The starting design was an 80-residue minibinder that lay with its first and third helices against a bacterial DNA-binding transcriptional regulator of the ArsR family.

Target sequence: MDKQDTLAALAALSQETRLDIFRLLVEAGPEGRAVGRIGEALDLPSATLSFHLKELKHAGLVTVRRESRSLIYSASFSTMTGLIDYLTRNCCAGDPAACGIAPPTAAARKETA

Starting sequence: GPLVMSIYADMLEFFEEADKLKGDREAQEKLIEKLMAKMKRKRAREAKRGASEEELNKVAEMIKDQKDGYPELIDYLNNN

The two are predicted to dock like this:
């Protein structure tokens, strides 16, 4: 991600409802969640939910797919990873370990590879 | 259910199109009218086909949310 993409993602997450939606979708994992289930879980008015999902999608934070007649939203792991990588790039005067930032463990690498 | 999800799809398409019409409030308001009419027609059609009372009531709530909330959401959209 570049600086402009990072700013867009941060701006989209700087709103309570969008943050709640994003967190719910992160917790749902790659399977995602149907839009109606998101609304039920967060007790959101449908117009409000639909607007915020559009904002999150335009910022690249969520993706949508159609399964039969359902719209399934998922958090974009690649966007989230790219955001974290941009924010921590060359951190700690080039020594991430000095700040408690360690490379992925063998267990974490196994889960991703 | 399938009716509620179809209505969500229509609402999401509305906001995508409304965003493309940013700054043209007259066009956005016409789009709102078309969406509201479509939602009402879908609800009426599915009621004749025996859709559950719960699903029909949820769609009525969604139509009300759109009617009550549109001016403020459109203002937000056009200013952000």
């Amino acid at each position: 991600m570049d600086k402009q993409d990072t700013l867009a993602a941060l701006a989209a997450l700087s709103q309570e409802t969008r943050l709640d939606i994003f967190r719910l979708l992160v917790e749902a994992g790659p399977e995602g969640r149907a839009v109606g289930r998101i609304g039920e879980a967060l007790d959101l008015p449908s117009a409000t939910l639909s607007f915020h999902l559009k904002e999150l999608k335009h910022a690249g934070l969520v993706t949508v797919r159609r399964e039969s007649r359902s719209l399934i939203y998922s958090a974009s792991f690649s966007t989230m990873t790219g955001l974290i990588d941009y924010l921590t790039r060359n951190c700690c005067a080039g020594d991430p370990a000095a700040c408690g930032i360690a490379p992925p463990t063998a267990a974490a690498r196994k889960e991703t590879a | 259910g399938p009716l509620v999800m179809s209505i969500y799809a229509d609402m999401l398409e509305f906001f995508e199109e409304a965003d493309k019409l940013k700054g043209d409030r007259e066009a956005q308001e016409k789009l709102i009218e078309k969406l509201m009419a479509k939602m009402k027609r879908k609800r009426a059609r599915e009621a004749k086909r025996g859709a559950s009372e719960e699903e029909l009531n949820k769609v009525a709530e969604m139509i009300k949310d759109q009617k009550d909330g549109y001016p403020e959401l459109i203002d937000y959209l056009n200013n952000n």

All structures and binding effects described here were computed, and none was measured.

On binder helix 1, M5 rested against target V35, R69 and S70, Y8 against V35, S46 and L49, and M11 against S46 and A47. Further along, L12 met target S50 and Y73, while F15 covered A47, S50, F51 and K54. Binder E16 and D19 formed salt bridges with target K57 and K54, respectively. From helix 3, M62 and D65 reached target S46, and L73, Y76 and L77 gathered around target F51. Each variant was made from, and compared with, the best design at that point, called the parent.

The replacement L77G in helix 3 gave a predicted loss. Leucine had rested on target F51, whereas the glycine variant could not be placed reliably on the target. Glycine removes the nonpolar side chain and tends to loosen a helix, and either effect may have contributed.

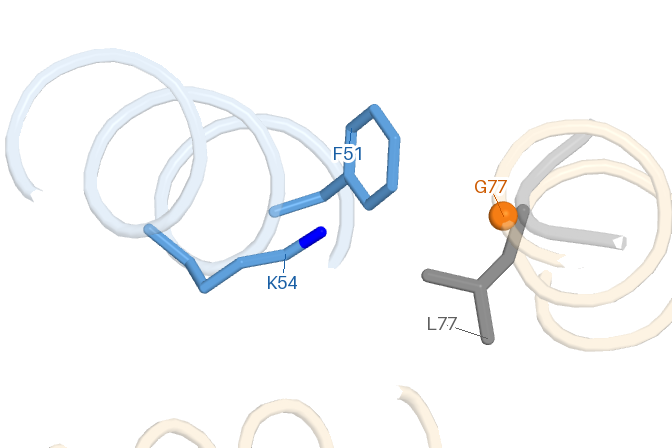
L77G overlaid on the parent's pose near target F51 and K54, with the old side chain in gray, the new residue in orange and target residues in blue. Dashes in these pictures mark polar contacts in a single prediction; some don't hold up in repeat predictions, and the text doesn't count them.

E13K, in helix 1, came out behind in the prediction. The glutamate had made no persistent contact with the target, yet with lysine the binding mode became uncertain. Direct contacts did not explain this, although reversing the charge near a surface rich in basic residues may have been unfavorable.

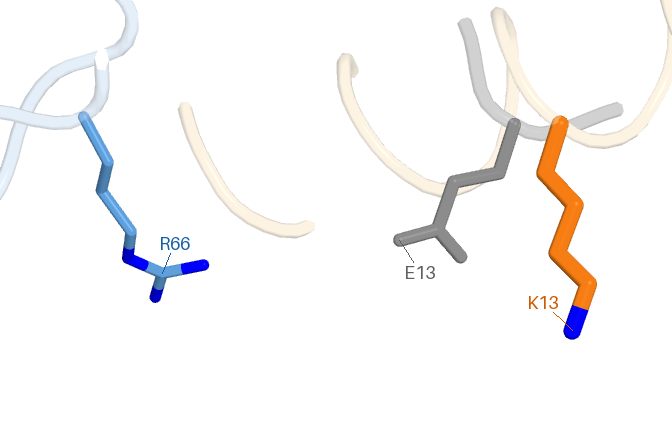
Binder replacement E13K, shown with target R66.

For L73Y, in helix 3, the predicted effect was strongly positive. Leucine had touched target A47 and F51; tyrosine kept both, extended to T48 and formed a hydrogen bond with it. The site appeared to suit a ring that could lie against nonpolar neighbors while presenting a hydroxyl to a polar one. This variant became the parent.

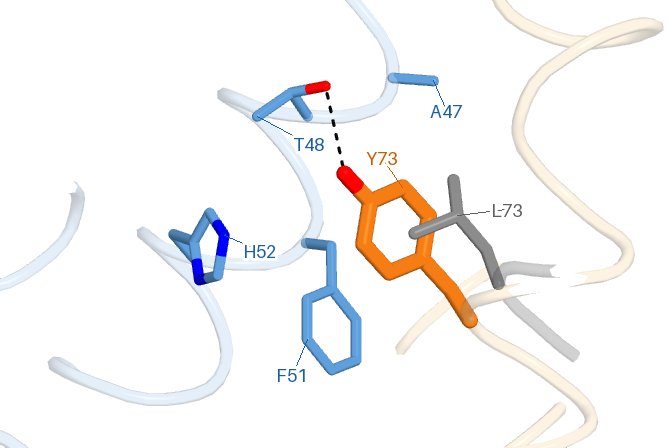
Binder replacement L73Y among target A47, T48, F51 and H52.

D19W, in helix 1, was predicted to be strongly deleterious. Aspartate had paired with target K54, despite lying near the like charge of E55, and no dependable arrangement emerged with tryptophan. Any relief from that repulsion was probably outweighed by the loss of the salt bridge, with bulk a possible further burden.

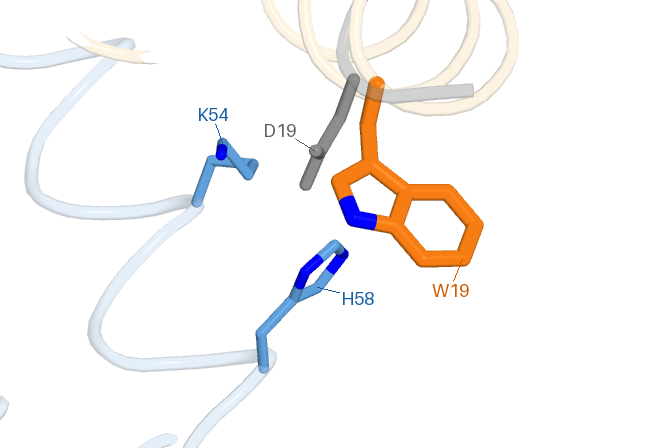
D19W overlaid on the parent's pose, beside target K54 and H58.

The binder replacement Y73F underperformed by a wide margin in silico. Phenylalanine retained the ring that had lain against target A47, T48 and F51, but the complex was no longer well defined. Because only the hydroxyl had been removed, the comparison pointed to the hydrogen bond with T48 as an important part of tyrosine's contribution.

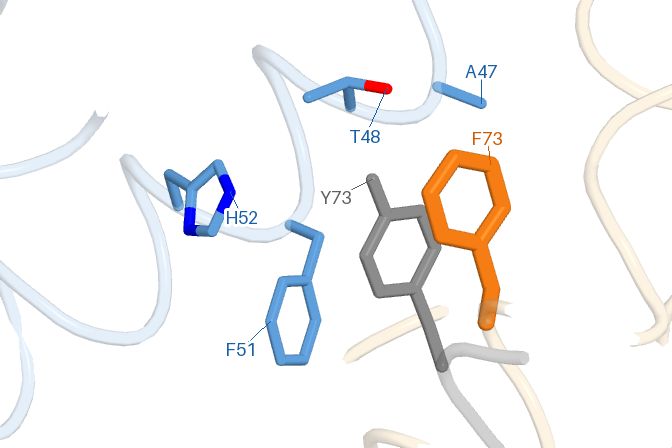
Binder replacement Y73F, with target A47, T48, F51 and H52.

L12I, in helix 1, produced a large predicted gain. Isoleucine contacted target S50 and Y73 just as leucine had, and the only addition lay elsewhere, where binder D19 settled against target K54. Moving the side-chain branch nearer the backbone may have improved the fit, but the contacts did not account for the size of the effect. L12I was carried forward with L73Y.

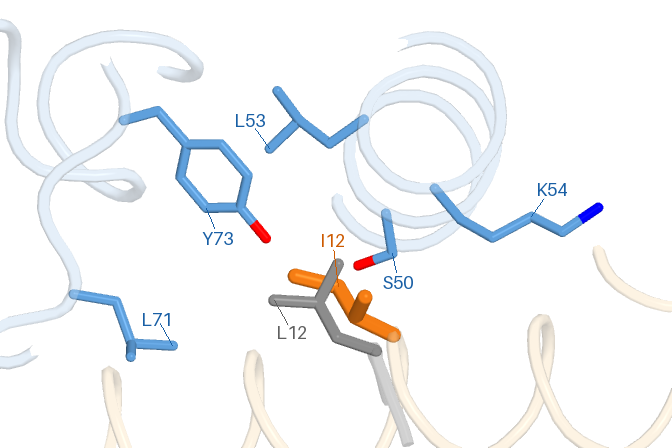
Binder replacement L12I, surrounded by target S50, L53, K54, L71 and Y73.

With Y73R in the binder, the prediction was a large loss. Arginine still touched target A47 and hydrogen-bonded to T48, but no longer lay against T48 or F51. Binder D65 and Q66 gained contacts with target A47, while M11, D19 and M62 gave up contacts with S50, K54 and S46, respectively. Taken with Y73F, this suggested that the position needed ring packing and a hydrogen bond together.

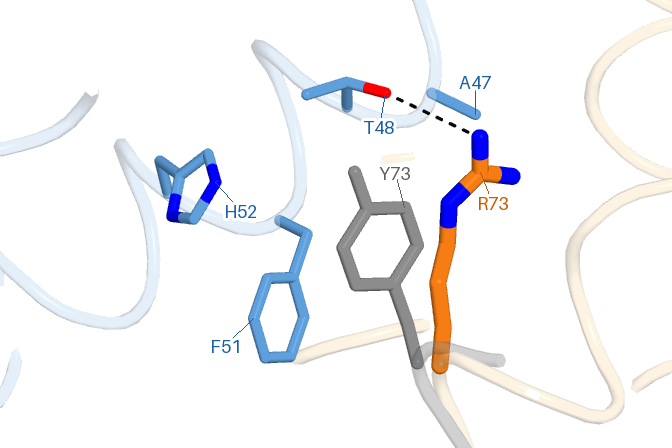
Binder replacement Y73R near target A47, T48, F51 and H52.

D19G came out far behind in the prediction. It removed the side chain that both leaned on target K54 and paired with its charge, leaving the binder's placement unresolved. Since a very large and a very small residue had fared similarly here, loss of the carboxylate was the simplest shared explanation, though glycine may also have weakened the helix.

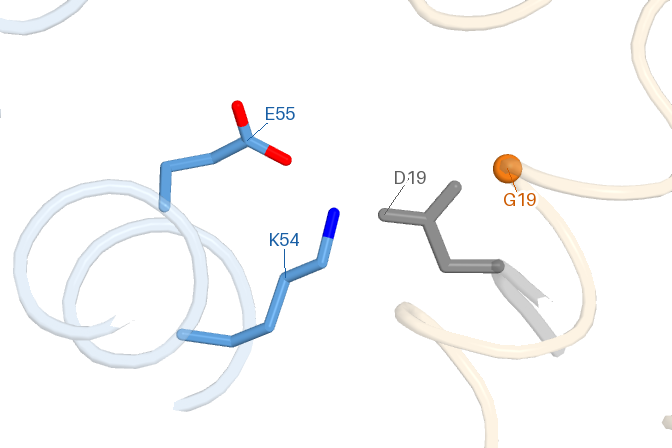
Binder replacement D19G beside target K54 and E55.

The predicted effect of F15L, in helix 1, was strongly negative. Leucine reached the same target residues as phenylalanine had in the parent: S50, F51 and K54. Elsewhere, however, binder M11 parted from target A47, L77 parted from F51, and M62 lost its backbone hydrogen bond to S46. The broader aromatic side chain may have helped to seat both helices.

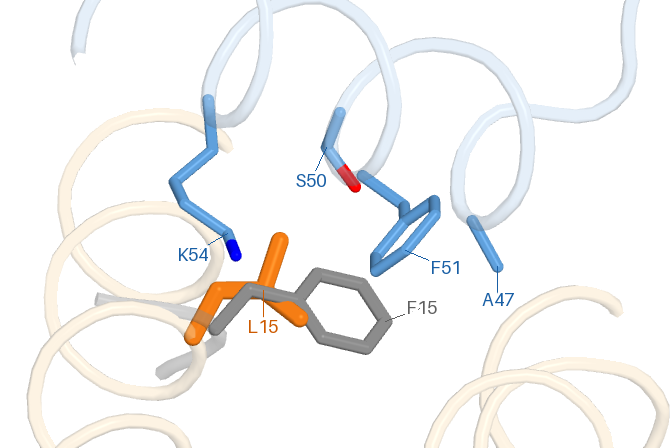
Binder replacement F15L, with target A47, S50, F51 and K54.

I12H led to a large predicted loss. Histidine exchanged isoleucine's packing against target S50 and Y73 for contact with target L71 and a hydrogen bond to that same tyrosine. Binder M62 and L77 again lost their respective links to target S46 and F51. A new polar interaction apparently could not substitute for a closely fitting aliphatic group.

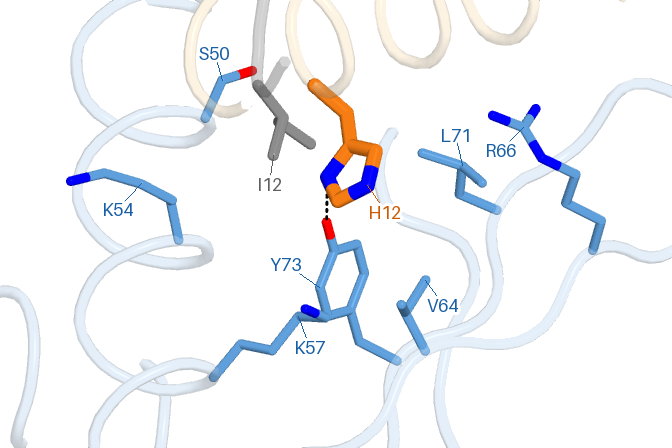
Binder replacement I12H among target S50, K54, K57, V64, R66, L71 and Y73.

A9Q, in helix 1, was predicted to be neutral. Alanine had only grazed target R66 and L71. Glutamine made fuller contact with L71, as did binder M5, but the backbone hydrogen bond between binder M62 and target S46 disappeared. These changes may have offset one another, and the parent kept its alanine.

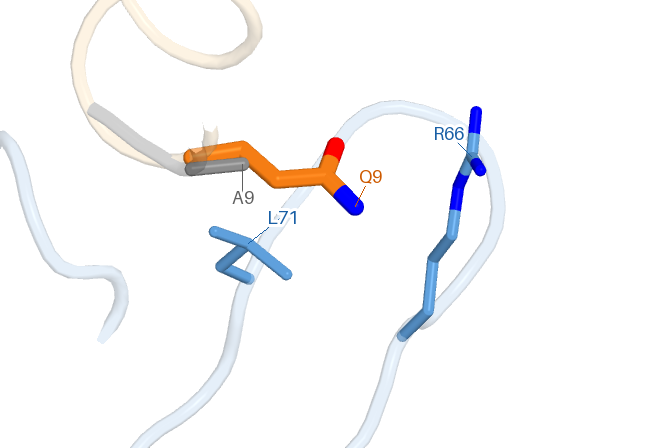
Binder replacement A9Q next to target R66 and L71.

The E16I variant underperformed severely in silico. Glutamate, on helix 1, had formed a salt bridge with target K57, whereas isoleucine lay against target L13 with the binder in a different orientation. The new contact therefore did not extend the existing interface. The charge pair had probably helped to specify where the helix sat.

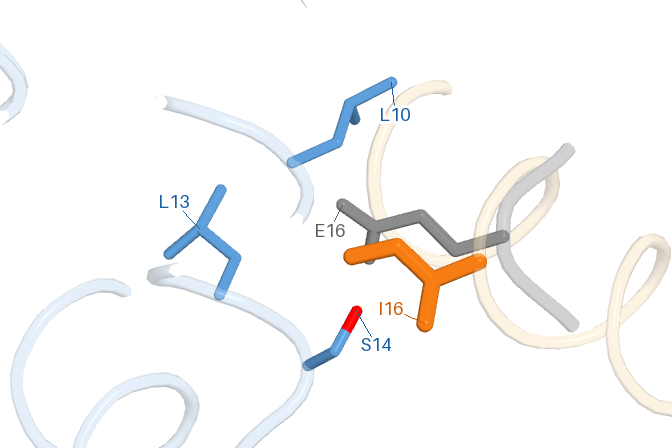
E16I with the parent overlaid on the variant's pose, near target L10, L13 and S14.

M5D, early in helix 1, came out ahead in the prediction. In the parent, methionine had rested on target S70. Aspartate instead fitted against V35 and L71 and hydrogen-bonded to the backbone of G36 and L71. Binder Y8 also gained contact with target G36, and I12 with L53 and K54, although M11 lost A47. A carboxylate can accept hydrogen bonds from exposed backbone amides, which plausibly anchored this end of the helix. M5D joined L12I and L73Y in the parent.

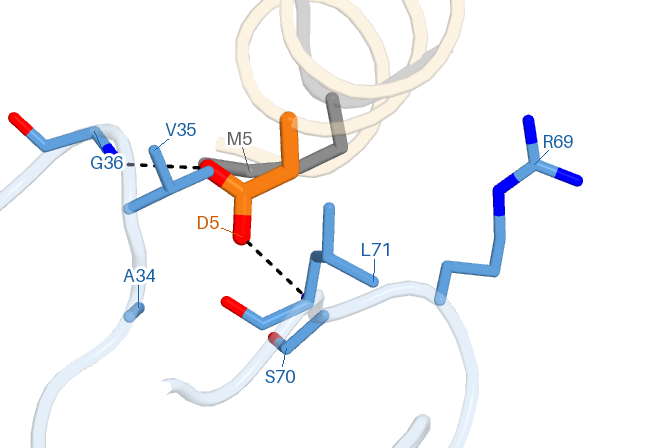
Binder replacement M5D, with target A34, V35, G36, R69, S70 and L71.

D5E left predicted binding essentially unchanged. The longer glutamate hydrogen-bonded to the backbone of target V35 and G36, rather than G36 and L71, and its packing shifted to S70. Other contacts were both gained and lost, and binder R45 came near the like charge of target R69. Either acid thus seemed able to engage this stretch of backbone, and aspartate was retained.

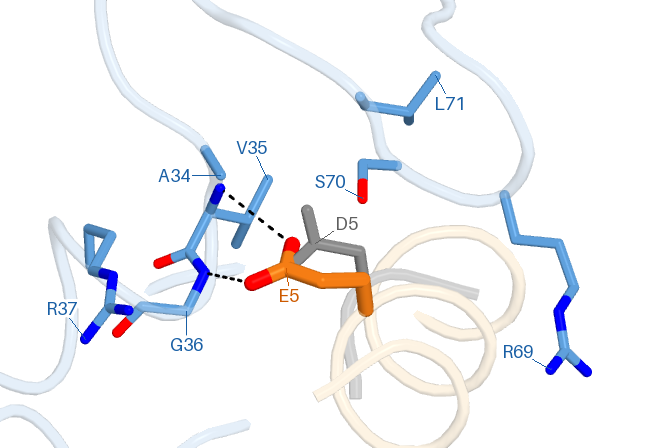
Binder replacement D5E near target A34, V35, G36, R37, R69, S70 and L71.

Binder Y73A was predicted to be highly deleterious. Alanine made no lasting contact where tyrosine had engaged target A47, T48 and F51. Binder M11 regained target A47, but Q66 lost it, and D19 no longer leaned on K54. A methyl group was presumably too short to supply either the packing or the polar link to this target helix.

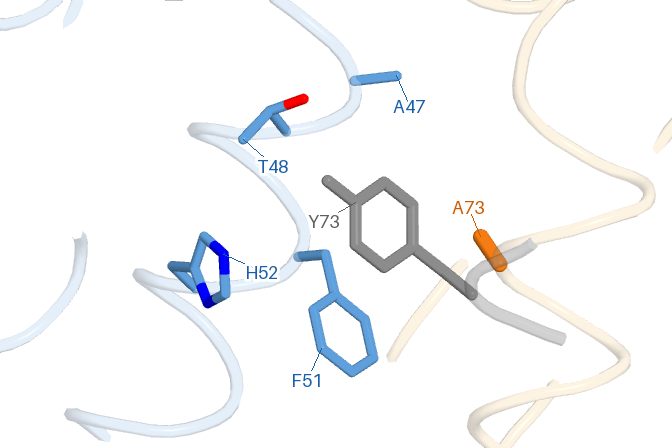
Binder replacement Y73A, shown with target A47, T48, F51 and H52.

For Y8R, in helix 1, a large loss was predicted. Tyrosine had spanned target V35, G36, S46 and L49, while the arginine variant had no clearly defined position on the target. A flexible, charged side chain was probably a poor substitute for a flat ring on this uncharged patch.

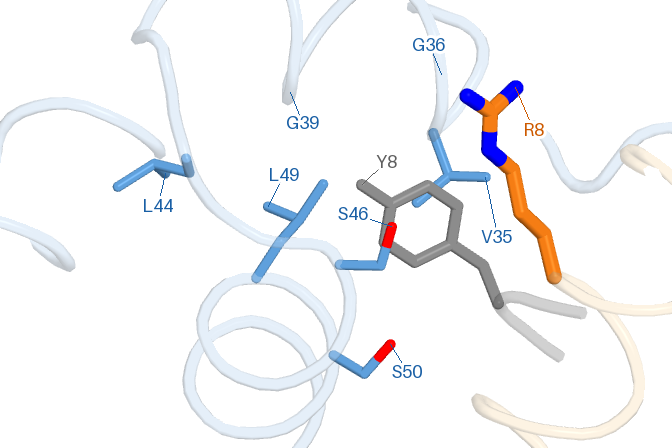
Binder replacement Y8R among target V35, G36, G39, L44, S46, L49 and S50.

A9I had a negative predicted effect. Isoleucine pressed against target L71, which alanine had scarcely reached, but binder I12, one helical turn away, lost contact with target L53 and K54. Glutamine had been tolerated here in an earlier parent, so the difficulty may have been branching close to the backbone more than size alone.

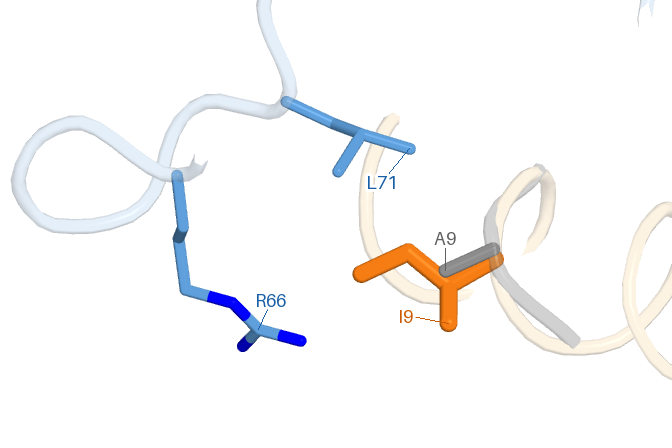
Binder replacement A9I beside target R66 and L71.

The best design overall was M5D/L12I/L73Y, which far outperformed the starting design in silico and had a confidently modelled interface.

Final sequence: GPLVDSIYADMIEFFEEADKLKGDREAQEKLIEKLMAKMKRKRAREAKRGASEEELNKVAEMIKDQKDGYPEYIDYLNNN

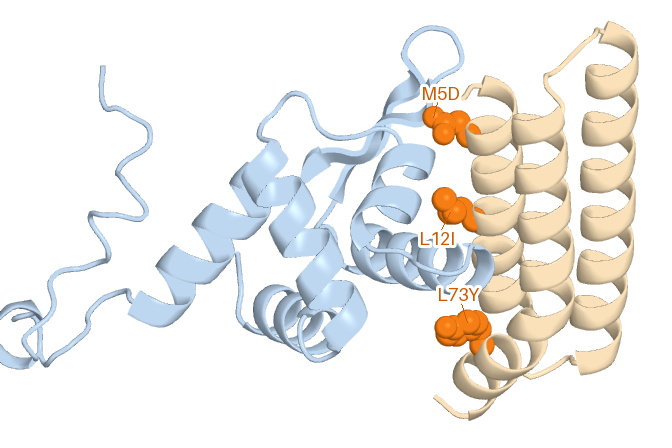
The final complex, with the target in pale blue, the binder in pale orange and the side chains of M5D/L12I/L73Y as orange spheres.

The predictions favored a binder whose first helix carried a nonpolar center flanked by acidic residues. In that center, Y8 covered the patch around target V35 and L49, I12 fitted among target S50, L53, K54 and Y73, and F15 lay over target A47, S50, F51 and K54. Aromatic rings were preferred at positions 8 and 15, and isoleucine over leucine or histidine at 12. At one end, aspartate or glutamate at position 5 engaged the target backbone around G36; at the other, E16 and D19 paired with target K57 and K54. On helix 3, the preference was for tyrosine at position 73, which combined packing against target F51 with a hydrogen bond to T48, supported by L77 against the same phenylalanine.

The predictions disfavored removing the acids at binder positions 16 and 19, giving up the rings at 8 and 15, or keeping only the ring or only the hydrogen bond at 73. Lysine at 13 and glycine at 77 were also unfavorable, and enlarging A9 added contact without any predicted benefit.